The target is an EamA domain-containing protein from Dikarya: MPSLPAATVYAFGFTSFLFGITTLLNPSHGLEALSLHPGARPAVISSSLAAVAMGIYYALAAYQENRAFFWLTVPMRSLTATVFLGMGGGWMAPGVWEGAGAMLTLGALLWEGREKARRAGMKERGG

The starting binder is a nanobody (VHH): DVQLVESGGGLVQPGGSLRLSCAASGRPLYGYLLGWFRQAPGKEREFIGAINWGGGSTYYAVSEKGRFTISRDNSKNTLYLQMNSLRPEDTAVYYCAADYDTAGAANDLYYDYWGQGTLVTVSS

Predicted complex (target, then binder):
């Protein structure tokens, strides 16, 4: 089973991949979901490809248990959340999703570190 | 989860050499630190060395430098410990261990996955 931090990264990777695929197959849906002008269609297609790639890369990093990658997602997704929330309107939902995801991954990483320290401390006291 | 099986232990004469193997399975090892420990009768478990599987960086206990070499074979998911110039005081049960985290590589309390051990006896 994946570690808790890896599981949070898998969840983002899956949703990013799914969003990218569905939007690439139906760009009009993506334009509607983000309240975008039809003239933004090429940008939506381009970002859909990026979302697919990001989904695959996150899944690979999660499979590898790559904690350097997990730690990097925290500030990067937090920045994304800040920008999206600042844009408001239709971007509030993706902003919350990015922010919540970053906090979940951060929480998982911190919990893992504390749990390992707790177990080490218990072993020293009880042997 | 990661399963570890040590092999290659046995009886060897002083001054001899022995190569231990640790077959790993269950998950890709890329993000893992794999280490070797030993425990002689009546003594605390002792760190020998470890390898960061993905990057290939090795770490050795100061006391073991020069005699023991850690290596890996990615195609077989196998960790190796080459032990040279063996002495009777190297007699111990040798353990392979794995952990997600490279912090505290020498601290056995941080390793979550362990093999059952292989006995190495160095004796005439």
């Amino acid at each position: 089973m994946p570690s808790l931090p890896a599981a949070t990264v898998y969840a983002f990777g899956f949703t990013s991949f799914l969003f990218g695929i569905t939007t690439l197959l139906n760009p009009s849906h993506g334009l509607e979901a983000l309240s975008l002008h039809p003239g933004a269609r090429p940008a939506v297609i381009s970002s859909s490809l990026a979302a697919v790639a990001m989904g695959i890369y996150y899944a690979l990093a999660a499979y590898q248990e790559n904690r350097a990658f997990f730690w990097l997602t925290v500030p990067m997704r937090s920045l994304t959340a800040t920008v999206f929330l600042g844009m408001g309107g239709g971007w509030m939902a993706p902003g919350v999703w990015e922010g919540a995801g970053a906090m979940l991954t951060l929480g998982a990483l911190l919990w893992e570190g504390r749990e390992k320290a707790r177990r080490a401390g218990m072993k020293e006291r009880g042997g | 989860d990661v399963q570890l099986v040590e092999s290659g232990g046995g009886l060897v004469q002083p001054g001899g050499s022995l190569r231990l193997s640790c077959a790993a399975s269950g998950r890709p090892l890329y993000g893992y630190l794999l280490g070797w420990f030993r425990q002689a009768p009546g003594k605390e478990r002792e760190f020998i060395g470890a390898i960061n599987w993905g990057g290939g960086s090795t770490y050795y206990a100061v006391s073991e430098k020069g005699r023991f070499t850690i290596s890996r074979d990615n195609s077989k998911n196998t960790l190796y410990l080459q032990m040279n110039s063996l002495r009777p005081e190297d007699t111990a049960v040798y353990y392979c261990a794995a952990d997600y985290d490279t912090a505290g590589a020498a601290n056995d309390l941080y390793y979550d996955y362990w093999g059952q051990g292989t006995l190495v006896t160095v004796s005439s």

The target site combines loop residues (Met1, Pro2, Ser3, Glu65, Asn66) with helical ones (Tyr63, Gln64, Arg67, Ala68, Trp71, Glu112, Lys116, Arg119, Lys123). Numbering is sequential along each chain and follows no antibody scheme. All structures and changes in binding are computed, not measured. Each variant is built on the incumbent, the best design so far, and compared with it.

## Variant 1

Problem: The starting design has no reliable pose, so the contacts of its Gly54 (CDR2) and Tyr100 (CDR3) are unknown. Should you expect Gly54Asp + Tyr100Phe to boost binding?

Solution: No, expect a decline. The variant cannot be placed reliably either, so contacts offer no explanation. The starting design stays.

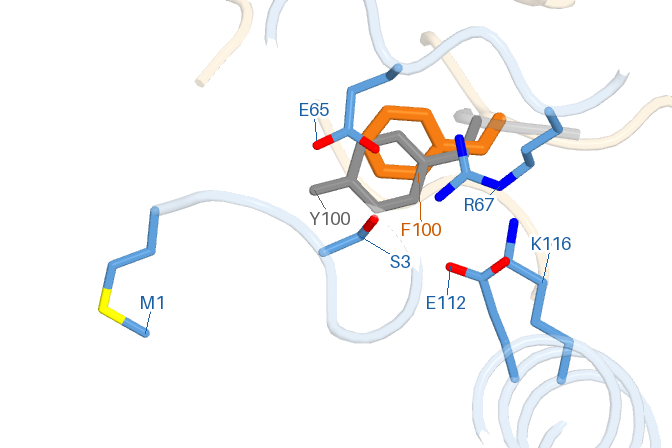
Tyr100Phe near target Glu65 and Arg67, with the old side chain gray, the new one orange and target residues blue. Throughout, dashed lines are the polar contacts of just the one model drawn; some don't hold up in repeat predictions, and the text doesn't count them.

## Variant 2

Problem: Binder Pro28 and Leu33 lie in CDR1, their contacts likewise unknown. What does Pro28Ile + Leu33Ile do to affinity?

Solution: It raises predicted affinity, and the variant becomes the incumbent. A credible pose emerges, with Ile28 against target Tyr63 and Ile33 making no consistent contact. Isoleucine may offer the ring a good nonpolar surface, or losing proline may free the loop, but neither substitution is tested alone.

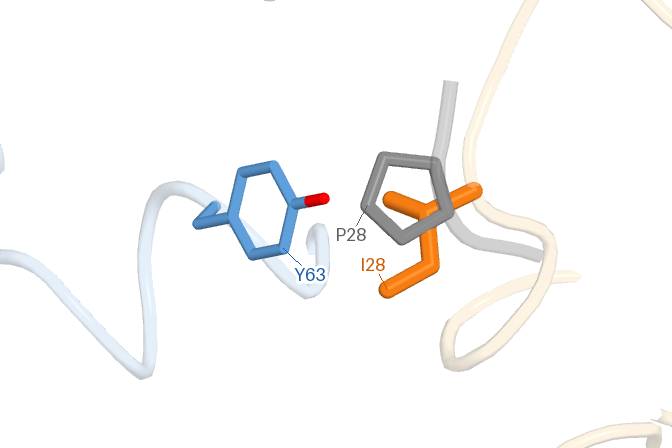
Pro28Ile beside target Tyr63.

## Variant 3

Problem: The backbone of binder Gly31 (CDR1) hydrogen-bonds to that of target Gln64, while Leu109 (CDR3) rests on target Ala120. Where does Gly31Ala + Leu109Phe land relative to the incumbent?

Solution: Far below it in the prediction, with no dependable pose. Glycine may permit a backbone shape that alanine resists, or phenylalanine may be too bulky beside Ala120.

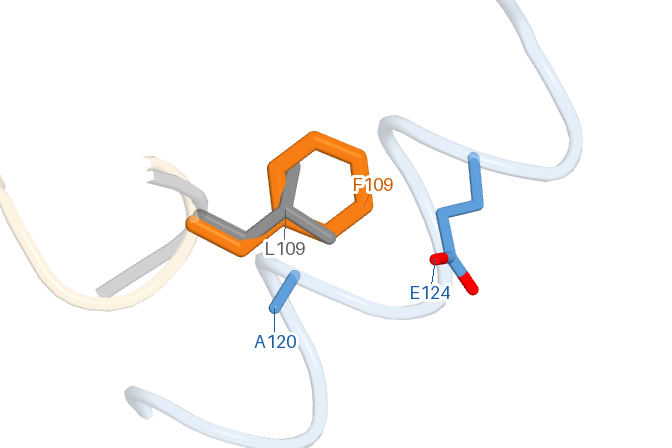
Leu109Phe overlaid on the incumbent's pose, near target Ala120 and Glu124.

## Variant 4

Problem: Binder Ile28 leans on target Tyr63, and Ala106 (CDR3) has no regular partner. Does the Ile28Thr + Ala106Pro variant lose affinity?

Solution: No, predicted affinity is roughly preserved, and the incumbent stays. Thr28 still meets Tyr63, probably because threonine is branched like isoleucine and keeps a methyl group. Pro106 gains no lasting contact.

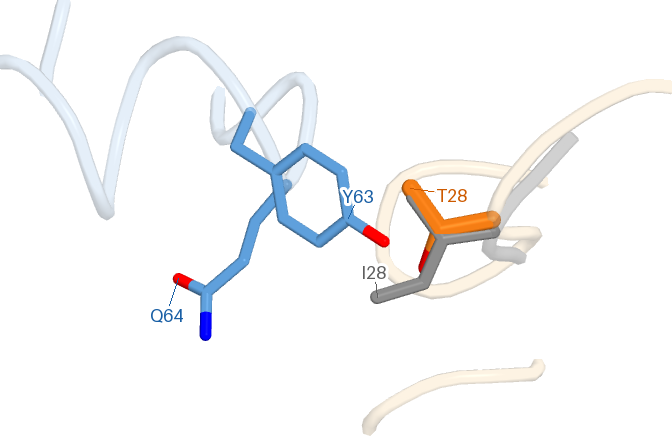
Ile28Thr beside target Tyr63 and Gln64.

## Variant 5

Problem: In CDR1, Arg27 hydrogen-bonds to the backbone of target Met1 and forms a salt bridge with target Glu65, while Tyr30 lies against target Gln64. Is binding lower or higher after Arg27Gly + Tyr30Leu?

Solution: Much lower, as modelled, and the pose becomes uncertain. Glycine cannot replace arginine's charge or reach, and leucine lacks tyrosine's flat face. Either loss could be responsible.

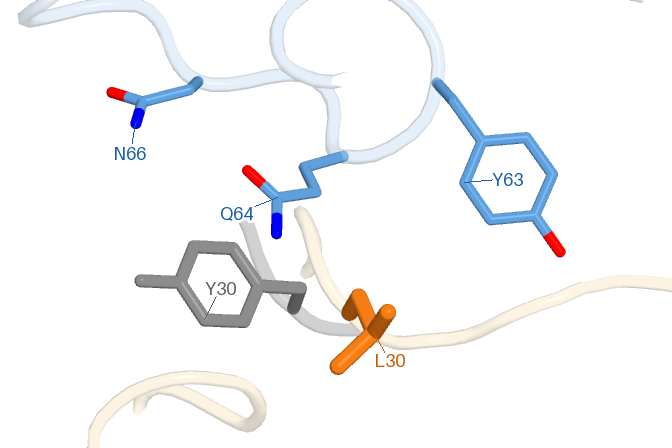
Tyr30Leu near target Tyr63, Gln64 and Asn66.

## Variant 6

Problem: In CDR3, Asp99 forms a salt bridge with target Lys116, and Tyr100 nestles against target Ser3, Glu65 and Arg67. Should you expect Asp99Ile + Tyr100Arg to boost binding?

Solution: No, expect a steep decline, with no convincing pose. The pair removes a negative charge and adds a positive one near target Lys116 and Arg67, plausibly turning attraction into repulsion.

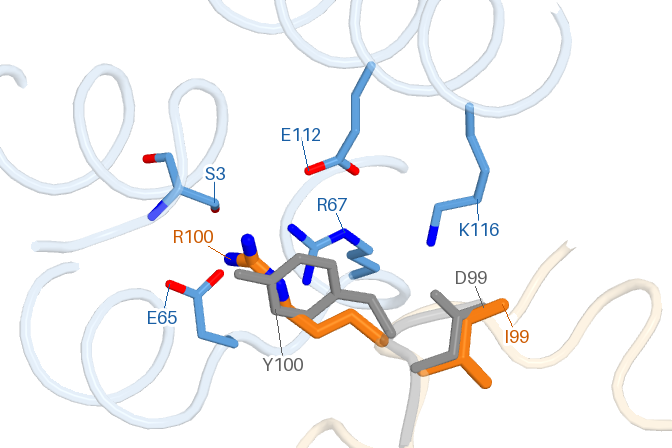
Asp99Ile + Tyr100Arg overlaid on the incumbent's pose, near target Glu65, Arg67 and Lys116.

## Variant 7

Problem: Binder Ile28 and Tyr30 sit against target Tyr63 and Gln64, respectively. What does Ile28Asp + Tyr30Asp do to affinity?

Solution: It sharply lowers predicted affinity and leaves the pose unresolved. Aspartate is short, charged and costly to remove from water, so it probably makes a poor replacement for these packing side chains.

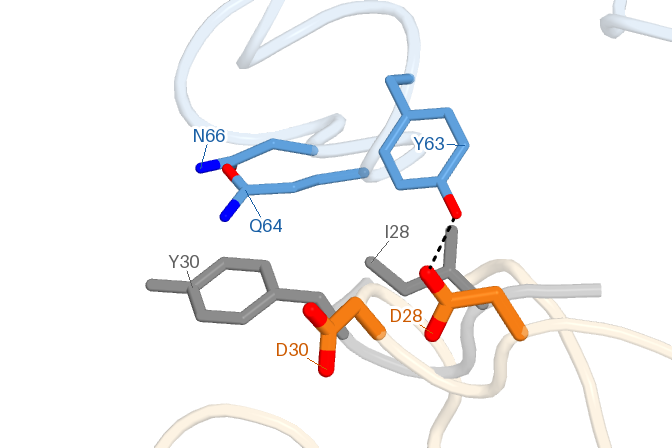
Ile28Asp + Tyr30Asp near target Tyr63, Gln64 and Asn66.

## Variant 8

Problem: Binder Ile28 contacts target Tyr63, while Tyr111 (CDR3) only grazes target Lys123. Where does Ile28Thr + Tyr111Phe land relative to the incumbent?

Solution: Far below it, as computed, without a trustworthy pose. Thr28 is tolerated alongside Pro106 in variant 4, so suspicion falls on losing the hydroxyl of Tyr111. That residue's faint contact does not explain so large a drop.

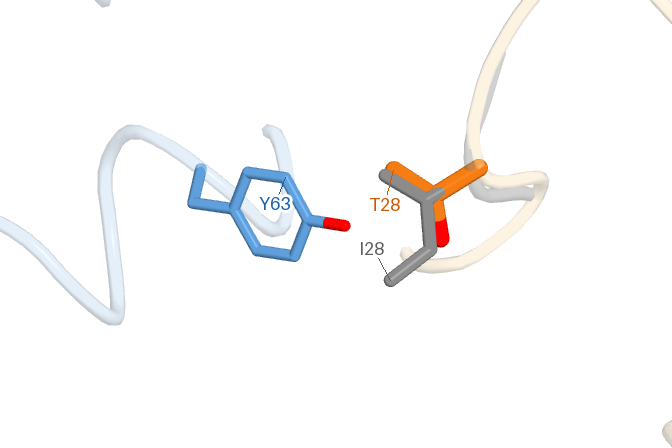
Ile28Thr overlaid on the incumbent's pose, beside target Tyr63.

## Variant 9

Problem: Binder Ile28 meets target Tyr63, and Tyr100 spans target Ser3, Glu65 and Arg67. Is binding lower or higher after Ile28Thr + Tyr100Pro?

Solution: Predicted binding is far lower, and no clear pose remains. Given variant 4, proline is the likelier cause, since it removes the aromatic ring and constrains the CDR3 backbone.

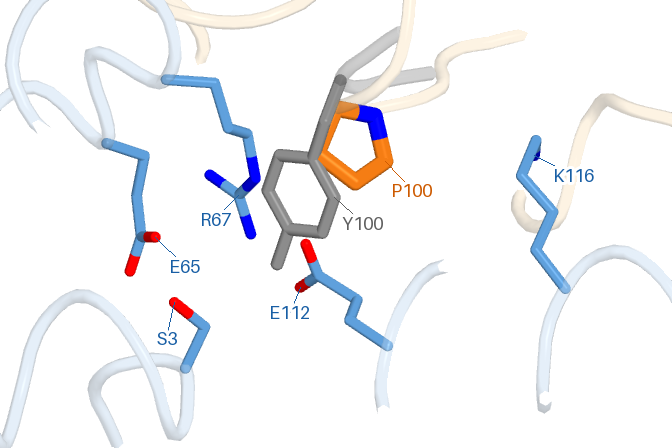
Tyr100Pro near target Ser3, Glu65 and Arg67.

## Variant 10

Problem: Neither Tyr32 (CDR1) nor Thr102 (CDR3) consistently touches the target. Should you expect Tyr32Phe + Thr102Gln to boost binding?

Solution: Yes, a boost is predicted, and both substitutions are kept. Phe32 brushes target Glu65, and Gln102 just reaches target Lys116. Glutamine's longer polar side chain may suit this charged patch, though such light contacts explain little.

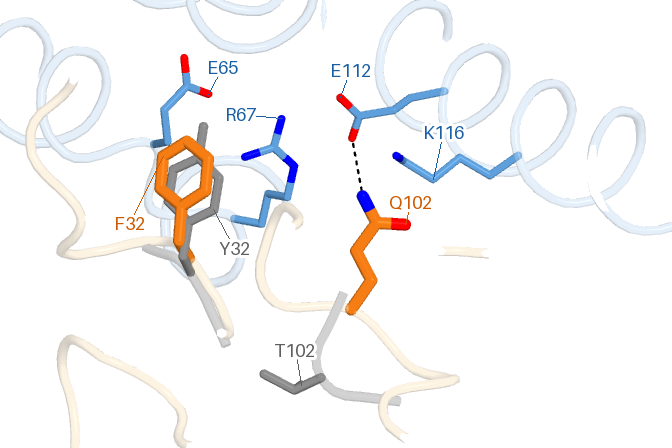
Tyr32Phe + Thr102Gln near target Glu65, Arg67, Glu112 and Lys116.

## Variant 11

Problem: Binder Asn52 (CDR2) and Ala106 both lack a stable target contact. What does Asn52Arg + Ala106Pro do to affinity?

Solution: It raises computed affinity, giving a new incumbent. Neither new residue engages the target, so contacts do not account for the gain. Proline might stiffen CDR3, but the neutral result of variant 4 cautions against crediting it alone.

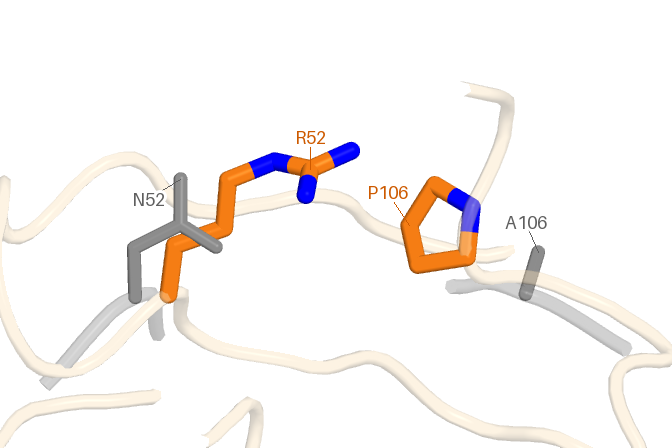
Asn52Arg + Ala106Pro, with no target residue close enough to draw.

## Variant 12

Problem: Binder Gln102 now skims target Arg67 and Glu112, while binder Asp112 (CDR3) forms salt bridges with target Lys116 and Arg119. Where does Gln102Lys + Asp112Tyr land relative to the incumbent?

Solution: Far below it in predicted binding, with the pose in doubt. Tyrosine cannot keep those salt bridges, and lysine adds positive charge beside an already basic surface. Both may contribute.

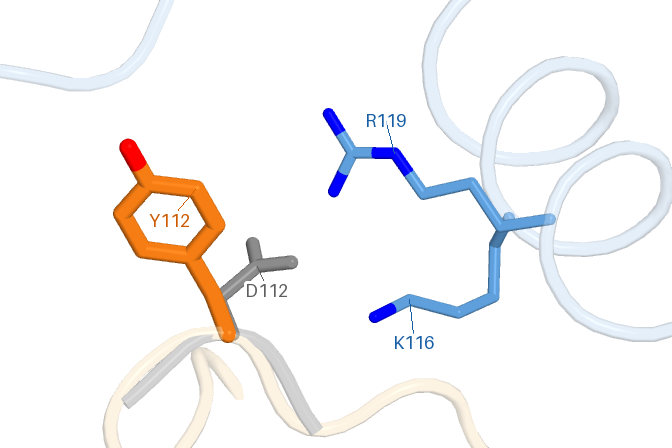
Asp112Tyr overlaid on the incumbent's pose, near target Lys116 and Arg119.

## Variant 13

Problem: Binder Gly31 retains its backbone bond to target Gln64, and Tyr111 now has no persistent target contact. Does the Gly31Glu + Tyr111Lys variant lose affinity?

Solution: Yes, a large loss is predicted, and the binder has no settled placement. Glutamate could distort CDR1 or repel target Glu65. Alternatively, Tyr111 may support the shape of CDR3, which would also fit variant 8.

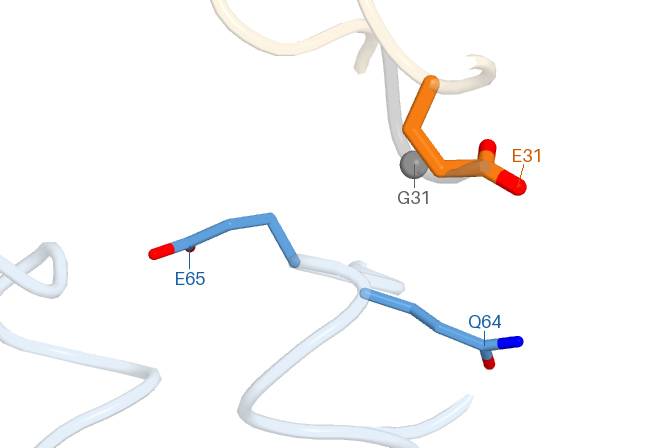
Gly31Glu beside target Gln64 and Glu65.

## Variant 14

Problem: Ala103 and Asn107, both in CDR3, make no sustained contact with the target. Is binding lower or higher after Ala103Val + Asn107Thr?

Solution: Higher, as modelled, and the variant takes over as incumbent. Val103 fits against target Arg67, Ala68 and Trp71, while Thr107 finds no regular partner. Valine's extra methyl groups plausibly cover nonpolar surface on this helix, although an indirect contribution from Thr107 remains possible.

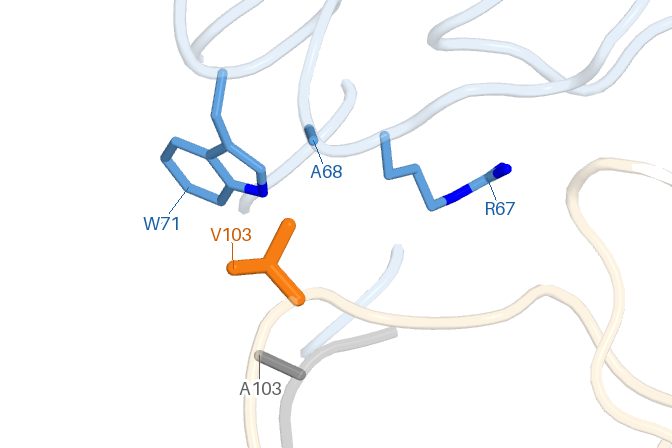
Ala103Val beside target Arg67, Ala68 and Trp71.

## Variant 15

Problem: Binder Gly31 bonds to the backbone of target Gln64, and Asp99 pairs with target Lys116. Should you expect Gly31Ala + Asp99Ile to boost binding?

Solution: No, expect a large decline and no reliable pose. Each substitution also appears in an earlier steep loss, which suggests that the glycine and the salt bridge matter, though neither is ever changed alone.

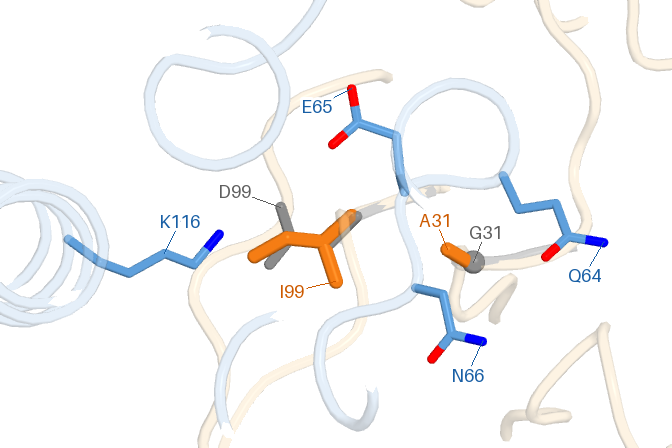
Gly31Ala + Asp99Ile overlaid on the incumbent's pose, near target Gln64, Glu65 and Lys116.

## The resulting design

The best design is variant 14, predicted to bind far better than the start. It carries Pro28Ile + Tyr32Phe + Leu33Ile + Asn52Arg + Thr102Gln + Ala103Val + Ala106Pro + Asn107Thr.

Its sequence is: DVQLVESGGGLVQPGGSLRLSCAASGRILYGFILGWFRQAPGKEREFIGAIRWGGGSTYYAVSEKGRFTISRDNSKNTLYLQMNSLRPEDTAVYYCAADYDQVGAPTDLYYDYWGQGTLVTVSS

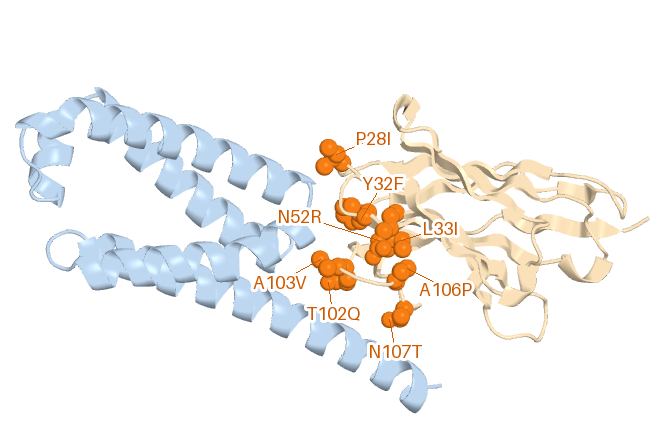
The final complex, with the target pale blue, the binder pale orange and side chains that differ from the start as orange spheres.

CDR1 and CDR3 carry this confidently modelled interface. In CDR1, the predictions favor a long, positive Arg27 for target Met1 and Glu65, and a branched, uncharged residue at 28 for target Tyr63. Aromatic Tyr30 lies against target Gln64, while Gly31, with no side chain, bonds to its backbone.

In CDR3, they favor acidic Asp99 and Asp112 opposite target Lys116 and Arg119, and aromatic Tyr100 against target Ser3, Glu65 and Arg67. Polar Gln102 now hydrogen-bonds to target Glu112, and compact, nonpolar Val103 suits the patch around target Trp71. Binder Tyr110, never varied, hydrogen-bonds through its backbone to target Lys116 and rests on target Arg119 and Lys123.

Because the substitutions come in pairs, these preferences are inferences. The predictions argue against aspartates at binder positions 28 and 30, any side chain at 31, stripping Arg27, replacing Tyr100 or Tyr111, and giving up the acidic residues that face the target's basic helix.